# Mutating a minibinder against a DUF4180 protein

The surface in question is a mostly helical face of a DUF4180 domain-containing protein from the Terrabacteria group of bacteria. Leucine, valine and phenylalanine side chains lie among polar and charged ones, and an 84-residue helical minibinder is modelled across them. Nothing here has been made or assayed: the structures are computed, and every effect on binding is a prediction.

Target sequence: MTTTLETIHDVPVLMCAAEGGRIARESDALDLIGDAGYQGAGWVVVPVERFDEAFFELRTRVAGDIVQKFVQYGVRLAVIGDISRHTEASSSLRDFVRECNRGRQTWFLTDLDELRDRLRG

Starting binder: MNSEEKLKIIKKEMLEEIKKYPETLKKNTALILQFMYGPGEEYDLNKEEKKEIAKEFYKLLKENIKDFDKIKEKVKRYIKIFLK

The predicted pose of the binder on its target:
């Protein structure tokens, strides 16, 4: 009910609704990873509204714990929305986001149009 | 908590995280940054403590990551960013 399977440039993507339970810990990530596997999606797309402030504070390790699970199980994660208030407040988060975006495992993107552009390759 | 106690805890935590899923660090090297910044900010490390942590982290990655040479230059860059 809170996820929809979509295809973007022939890439199956599990789209999460902005409304829904918080994604705050490894078990939340595992639930999404399991749903993606069941539906044949290689990407999970999560609106920023689904995360707590702790996700964007690197000292809490919440982001690392969640991202590590997606990488472990071979499912890619895209976080969609405006995180400028977080990256403006923390140079370490800005570095982390930039390095994630340089790869193809975890993306922090402003909107779905940016996601569609990236998935074209 | 004194410096020695902080470093002992952080070194143990670093080893545990690196050994948990060592191949994930090669697939997403940005996780290396998170693993350095997390303890640095959580324990409010001073300059000397950061130097010790960076040295230990490099050693642990080298010892526990297969084909470490493929990510070595990225790790060195991340250490420079961390030590600024």
């Amino acid at each position: 009910m809170t996820t929809t399977l979509e295809t973007i440039h022939d890439v199956p993507v599990l789209m999460c609704a902005a409304e829904g339970g918080r994604i705050a810990r490894e078990s939340d990530a595992l639930d999404l990873i399991g749903d993606a596997g069941y539906q044949g999606a290689g990407w999970v797309v999560v609106p920023v509204e689904r995360f707590d402030e702790a996700f964007f504070e690197l000292r809490t390790r919440v982001a690392g714990d969640i991202v590590q699970k997606f990488v472990q199980y071979g499912v890619r994660l895209a976080v969609i929305g405006d995180i400028s208030r977080h990256t403006e407040a923390s140079s370490s988060l800005r570095d982390f986001v930039r390095e994630c975006n340089r790869g193809r495992q975890t993306w922090f993107l402003t909107d779905l149009d940016e996601l569609r552009d990236r998935l074209r390759g | 908590m004194n410096s020695e106690e902080k470093l002992k805890i952080i070194k143990k935590e670093m080893l545990e995280e690196i050994k948990k899923y060592p191949e994930t660090l090669k697939k997403n090297t940005a996780l290396i940054l998170q693993f350095m910044y997390g303890p640095g900010e959580e324990y409010d490390l001073n300059k000397e403590e950061k130097k010790e942590i960076a040295k230990e982290f490099y050693k642990l990655l080298k010892e526990n990551i297969k084909d470490f040479d493929k990510i070595k230059e990225k790790v060195k860059r991340y250490i420079k960013i961390f030590l600024k």

The binder's third helix runs over the target's Leu58, Arg61, Gly64 and Phe96, while its second helix meets Gln68, Val71 and Gln72. Each round mutates the current lead, initially the starting binder, and is judged against it. Mutated positions always belong to the binder.

## Round 1: Lys20Glu and Gln34Trp

Together, Lys20Glu and Gln34Trp are predicted to be tolerated, with no clear change, so the current lead stays. Reversing the charge at position 20, in helix 1, removes a salt bridge to the target's Glu26. In helix 3, tryptophan trades glutamine's hydrogen bond to the target's Leu58 backbone for broader packing across Leu58, Arg61, Ala63, Gly64 and Phe96. A loss and a gain may be cancelling.

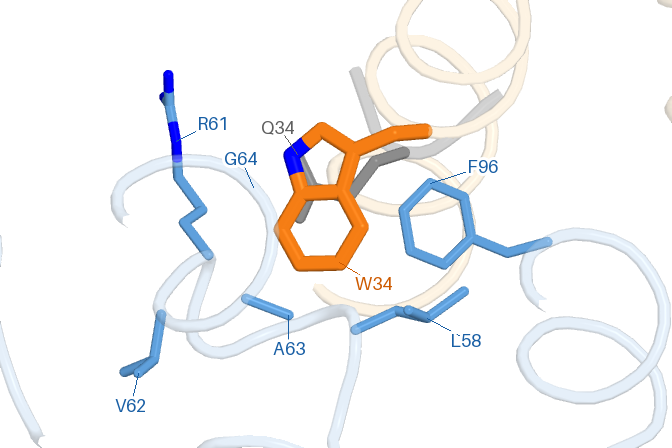
Gln34Trp near Leu58, Arg61, Gly64 and Phe96, with the old side chain gray, the new one orange and target residues blue. These views use one predicted model apiece and draw its polar contacts as dashes; the description keeps to bonds found in a majority of the models.

## Round 2: Tyr21Val

Tyr21Val is predicted to be very damaging. From the loop after helix 1, tyrosine lies against the target's Gln68 and Gln72 and hydrogen-bonds to Lys69. Valine only grazes Gln68, apparently too short to reach this polar patch.

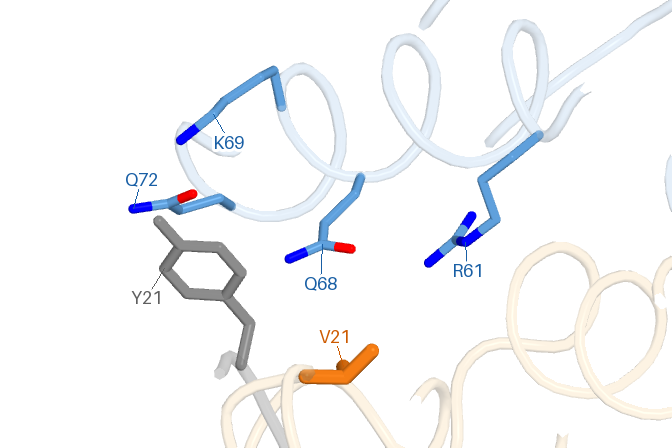
Tyr21Val with the target's Gln68, Lys69 and Gln72.

## Round 3: Glu41His

Glu41His, in helix 3, is predicted to be strongly harmful. Histidine still rests on the target's Arg59 but loses glutamate's hydrogen bond to Ser92. It also gives up a negative charge that probably suits the neighboring arginine.

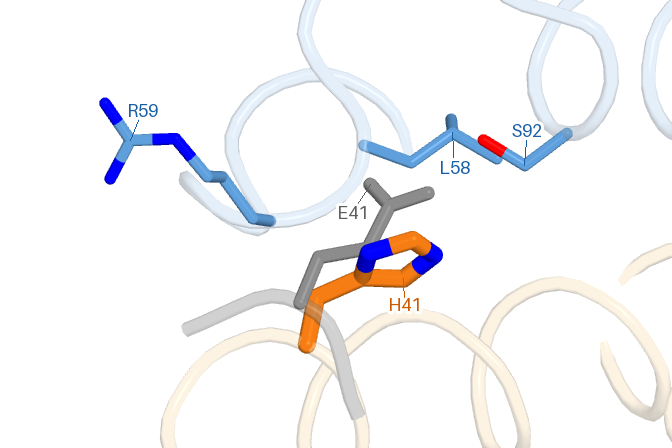
Glu41His with the target's Leu58, Arg59 and Ser92.

## Round 4: Glu41Asp

Glu41Asp is predicted to be highly damaging. The complex cannot be modelled with confidence, so the new contacts are unknown. Aspartate keeps the charge but is one carbon shorter, which tentatively suggests that reaching the target's Ser92 matters.

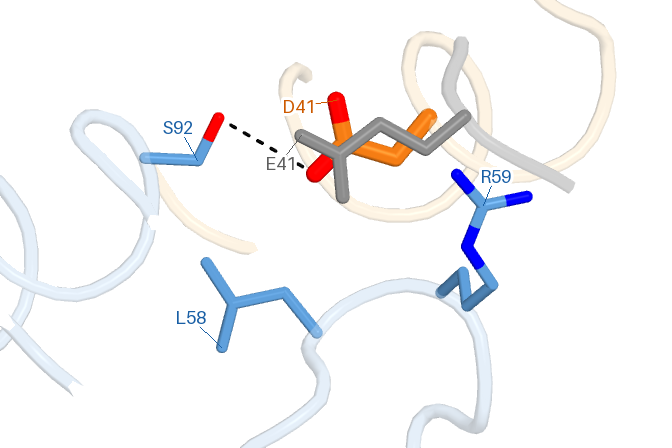
Glu41Asp near the target's Leu58, Arg59 and Ser92.

## Round 5: Gly38Ala

Gly38Ala is predicted to be highly advantageous, and it joins the current lead. Glycine makes only glancing contact with the target's Leu58, Arg59 and Arg61, whereas alanine's methyl group settles against Arg61. That is little new surface for so large an effect. Alanine also favors helices far more than glycine does, so it may steady helix 3.

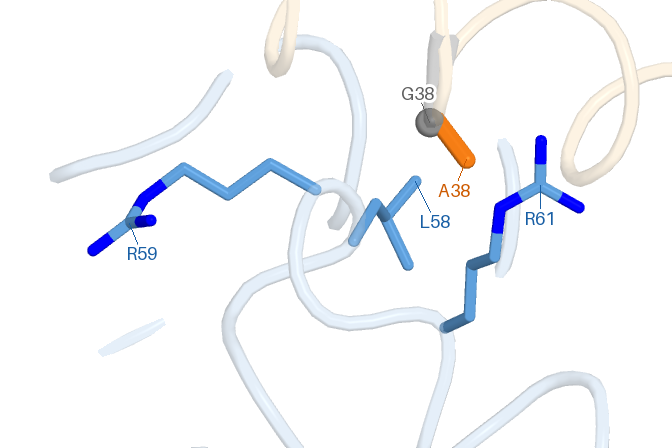
Gly38Ala with the target's Leu58, Arg59 and Arg61.

## Round 6: Ala30Trp

For Ala30Trp, the prediction is severely harmful. Alanine, early in helix 3, nestles against the target's Phe96, Glu99 and Cys100. Tryptophan reaches Val67 and leaves Glu99, while the binder's Lys27 loses the target's Val71 and its Asn28 loses Gln105 and Thr106. The bulky ring seems to pry its neighbors away.

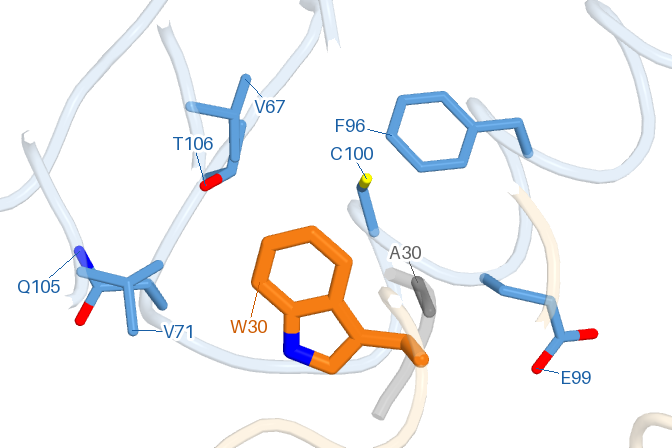
Ala30Trp among the target's Val67, Phe96, Glu99, Cys100, Gln105 and Thr106.

## Round 7: Gln34Trp

On its own, Gln34Trp is predicted to be helpful and is carried forward. The hydrogen bond to the target's Leu58 backbone goes, and the ring lies over Arg61, Gly64 and Phe96. Glycine's lack of a side chain plausibly leaves room for a broad, flat group. The binder's Asp44 also gains a salt bridge to the target's Arg59. Lys20Glu may have masked this benefit in round 1, although that design also lacked Ala38.

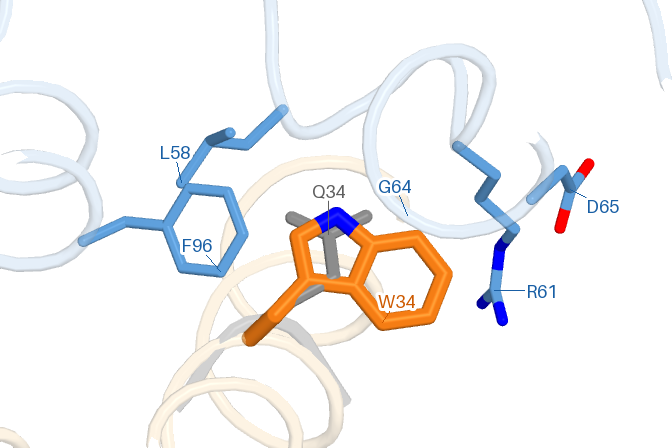
Gln34Trp with the target's Leu58, Arg61, Gly64 and Phe96.

## Round 8: Leu31Phe

Leu31Phe is predicted to be damaging. Leucine in helix 3 sits on the target's Val67 and Gln68, and phenylalanine keeps both while adding Gly64 and Phe96. The contacts alone do not explain the setback, though the rigid ring may fit less comfortably.

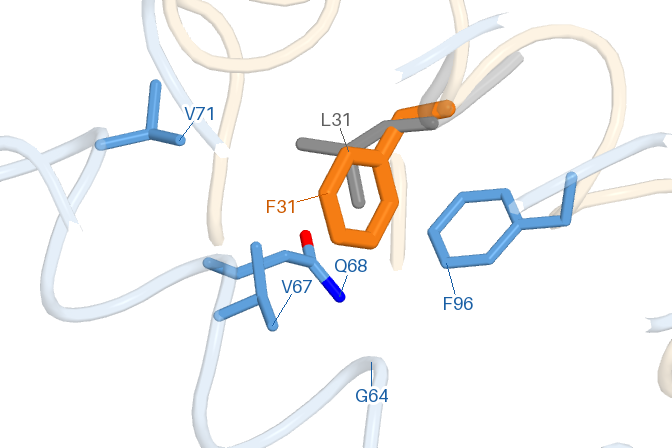
Leu31Phe with the target's Gly64, Val67, Gln68 and Phe96.

## Round 9: Glu41Ile

Glu41Ile is predicted to be very harmful. Isoleucine touches the target's Leu58 and Arg59, but the hydrogen bonds to Ser92 and Arg59 vanish, as does the salt bridge from the binder's Asp44. Nonpolar packing seems a poor substitute for these polar links.

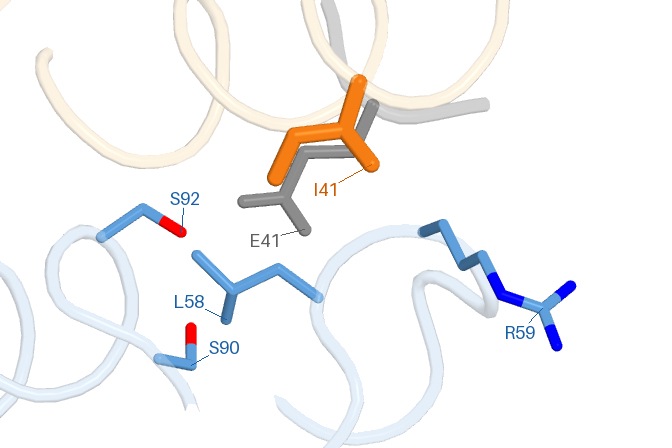
Glu41Ile with the target's Leu58, Arg59 and Ser92.

## Round 10: Thr24Val

Thr24Val, in helix 2, is predicted to be advantageous and enters the current lead. Swapping a hydroxyl for a methyl keeps the shape and extends contact from the target's Gln68 and Val71 to Gln72. Threonine had no hydrogen bond to the target, so a nonpolar group is probably easier to bury here. The gain comes despite lost polar links elsewhere, including the binder's Asp44 salt bridge.

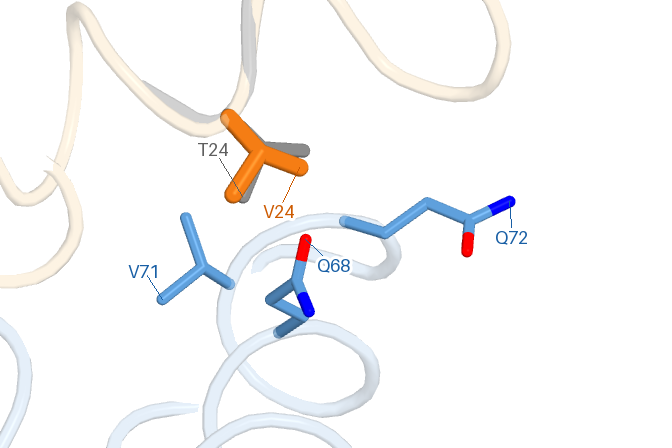
Thr24Val with the target's Gln68, Val71 and Gln72.

## Round 11: Tyr21Ser and Ala30Arg

The pairing of Tyr21Ser and Ala30Arg is predicted to be highly damaging. Serine gives up the target's Lys69 and Gln72 and finds no lasting partner. Arginine hydrogen-bonds to the target's Glu99 backbone but leaves Phe96, and the binder's Asn28 again loses its bond to Thr106. Either mutation could be responsible, or both.

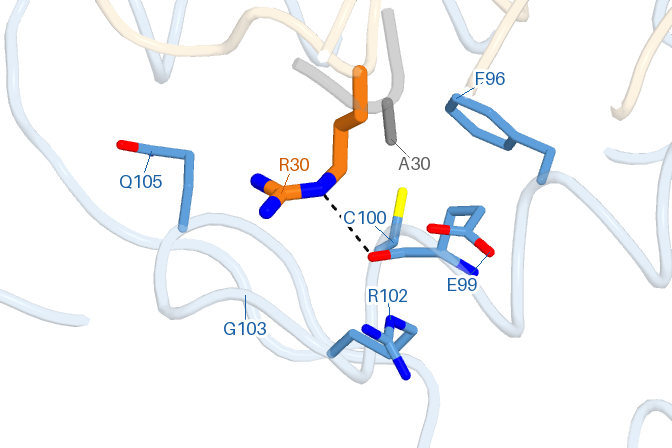
Ala30Arg with the target's Phe96, Glu99 and Cys100.

## Round 12: Val24Gln

Val24Gln is predicted to be harmful. Of valine's three target partners, glutamine retains only Val71, and the binder's Tyr21 loses its hydrogen bond to the target's Lys69. A longer, polar side chain appears to fill this spot less neatly.

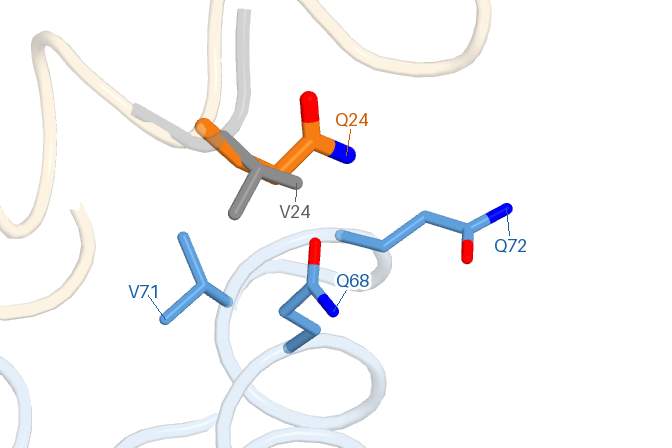
Val24Gln with the target's Gln68, Val71 and Gln72.

## Round 13: Leu31Ala

Shortening the side chain with Leu31Ala is predicted to be severely damaging. Leucine by now contacts the target's Val67, Gln68 and Phe96, and alanine holds none of them steadily, probably leaving a cavity. Taken with round 8, this points to a site sized for leucine.

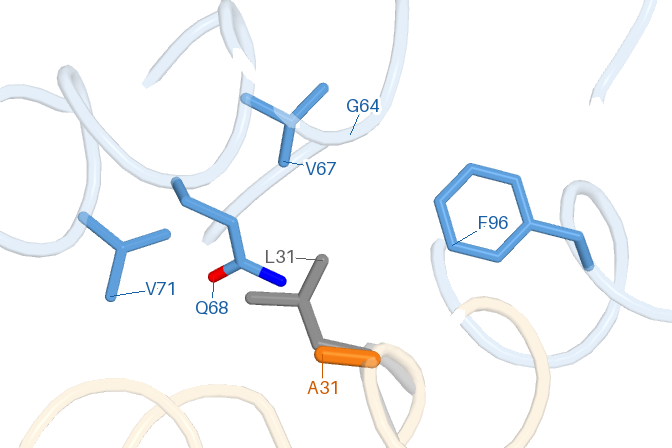
Leu31Ala with the target's Val67, Gln68 and Phe96.

## Round 14: Val24Ala and Lys27Arg

Val24Ala and Lys27Arg, both in helix 2, are predicted to be strongly harmful in combination. Alanine keeps the target's Val71 but loses Gln68 and Gln72. Arginine preserves lysine's contact with Val71 and adds a hydrogen bond to its backbone. Lost packing at position 24 is a plausible cause, but the two effects cannot be separated.

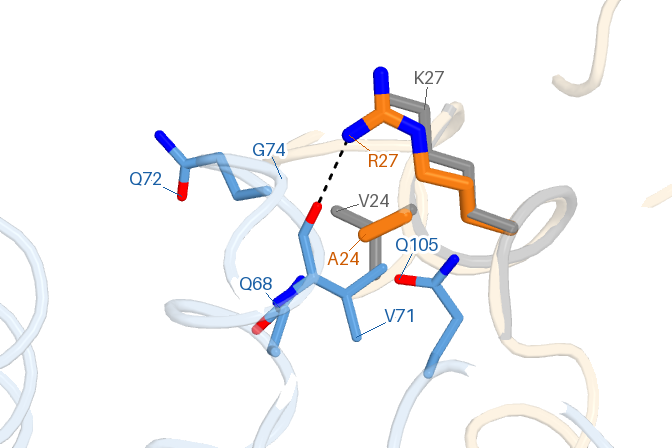
Val24Ala and Lys27Arg with the target's Gln68, Val71 and Gln72.

## Round 15: Ala30Ser

Ala30Ser is predicted to be very damaging. Serine stays near the target's Glu99 and Cys100 but loses Phe96, and its hydroxyl finds no hydrogen-bond partner on the target. With tryptophan also faring badly, the position seems to need something both small and nonpolar.

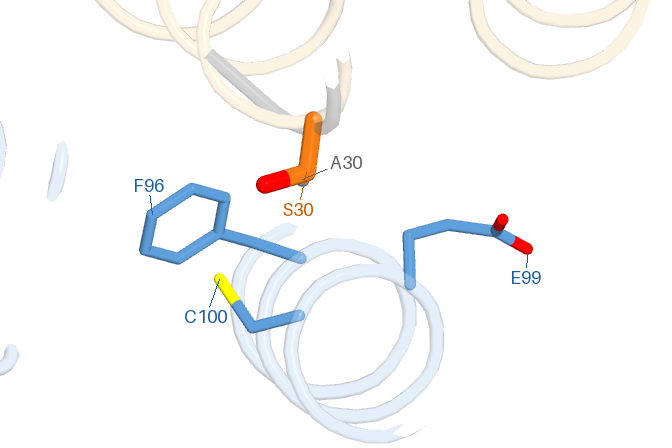
Ala30Ser with the target's Phe96, Glu99 and Cys100.

## Round 16: Glu41Ala and Arg77Tyr

Combining Glu41Ala with Arg77Tyr is predicted to be highly harmful. Alanine touches the target's Leu58 and Arg59 but cannot bond to Ser92. In helix 5, tyrosine replaces a salt bridge to the target's Glu99 with hydrogen bonds to Glu99 and Arg102, and removes a positive charge beside Arg102. Earlier rounds make losing Glu41 a sufficient explanation, so the tyrosine's own effect is unknown.

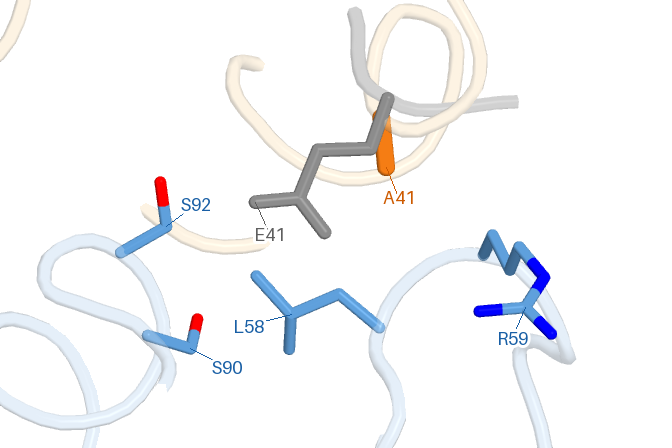
Glu41Ala with the target's Leu58, Arg59 and Ser92.

## Round 17: Glu17Tyr and Pro39Ala

Glu17Tyr with Pro39Ala is predicted to be helpful, and both are kept. In helix 1, glutamate hardly reaches the target's Gln68, whereas tyrosine leans on it and forms a hydrogen bond. The binder's Tyr21 now does the same. Position 39 only brushes the target's Arg61 either way, though removing proline may ease helix 3. Neither mutation can be credited alone.

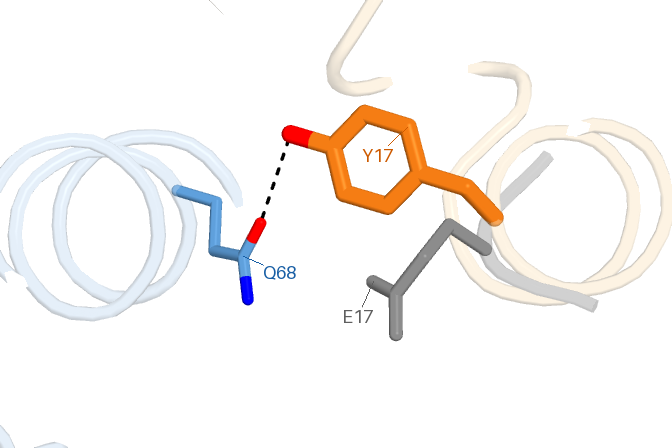
Glu17Tyr with the target's Gln68.

## The resulting binder

The best design carries Glu17Tyr, Thr24Val, Gln34Trp, Gly38Ala and Pro39Ala. It is predicted to bind far better than the starting binder, with a confidently modelled interface.

Final binder: MNSEEKLKIIKKEMLEYIKKYPEVLKKNTALILWFMYAAGEEYDLNKEEKKEIAKEFYKLLKENIKDFDKIKEKVKRYIKIFLK

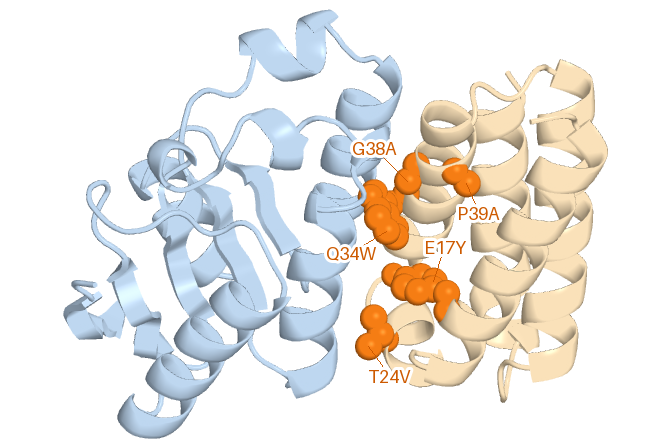
The final complex, with the target pale blue, the binder pale orange and side chains that differ from the start as orange spheres.

## What this target wants

The predictions favor a closely fitted nonpolar center on the binder's third helix: small Ala30 against the target's Phe96 and Cys100, medium Leu31 on Val67, and broad Trp34 over Gly64. Alanine is preferred to glycine at position 38, and compact, nonpolar Val24 suits the target's Val71 and flanking glutamines.

Around that center, the models favor side chains with reach and hydrogen-bonding ability: Tyr21, perhaps joined by Tyr17, at the target's Gln68, and Glu41 at Arg59 and Ser92. The binder's Asn28 and Tyr37 also hydrogen-bond to the target, and Glu13, Glu42 and Arg77 form salt bridges, though none of these was varied alone.

The predictions argue against shortening Tyr21, replacing Glu41 even with aspartate, resizing Leu31, or putting bulk or polarity at position 30. Extra contacts, as phenylalanine at position 31 illustrates, do not guarantee better predicted binding.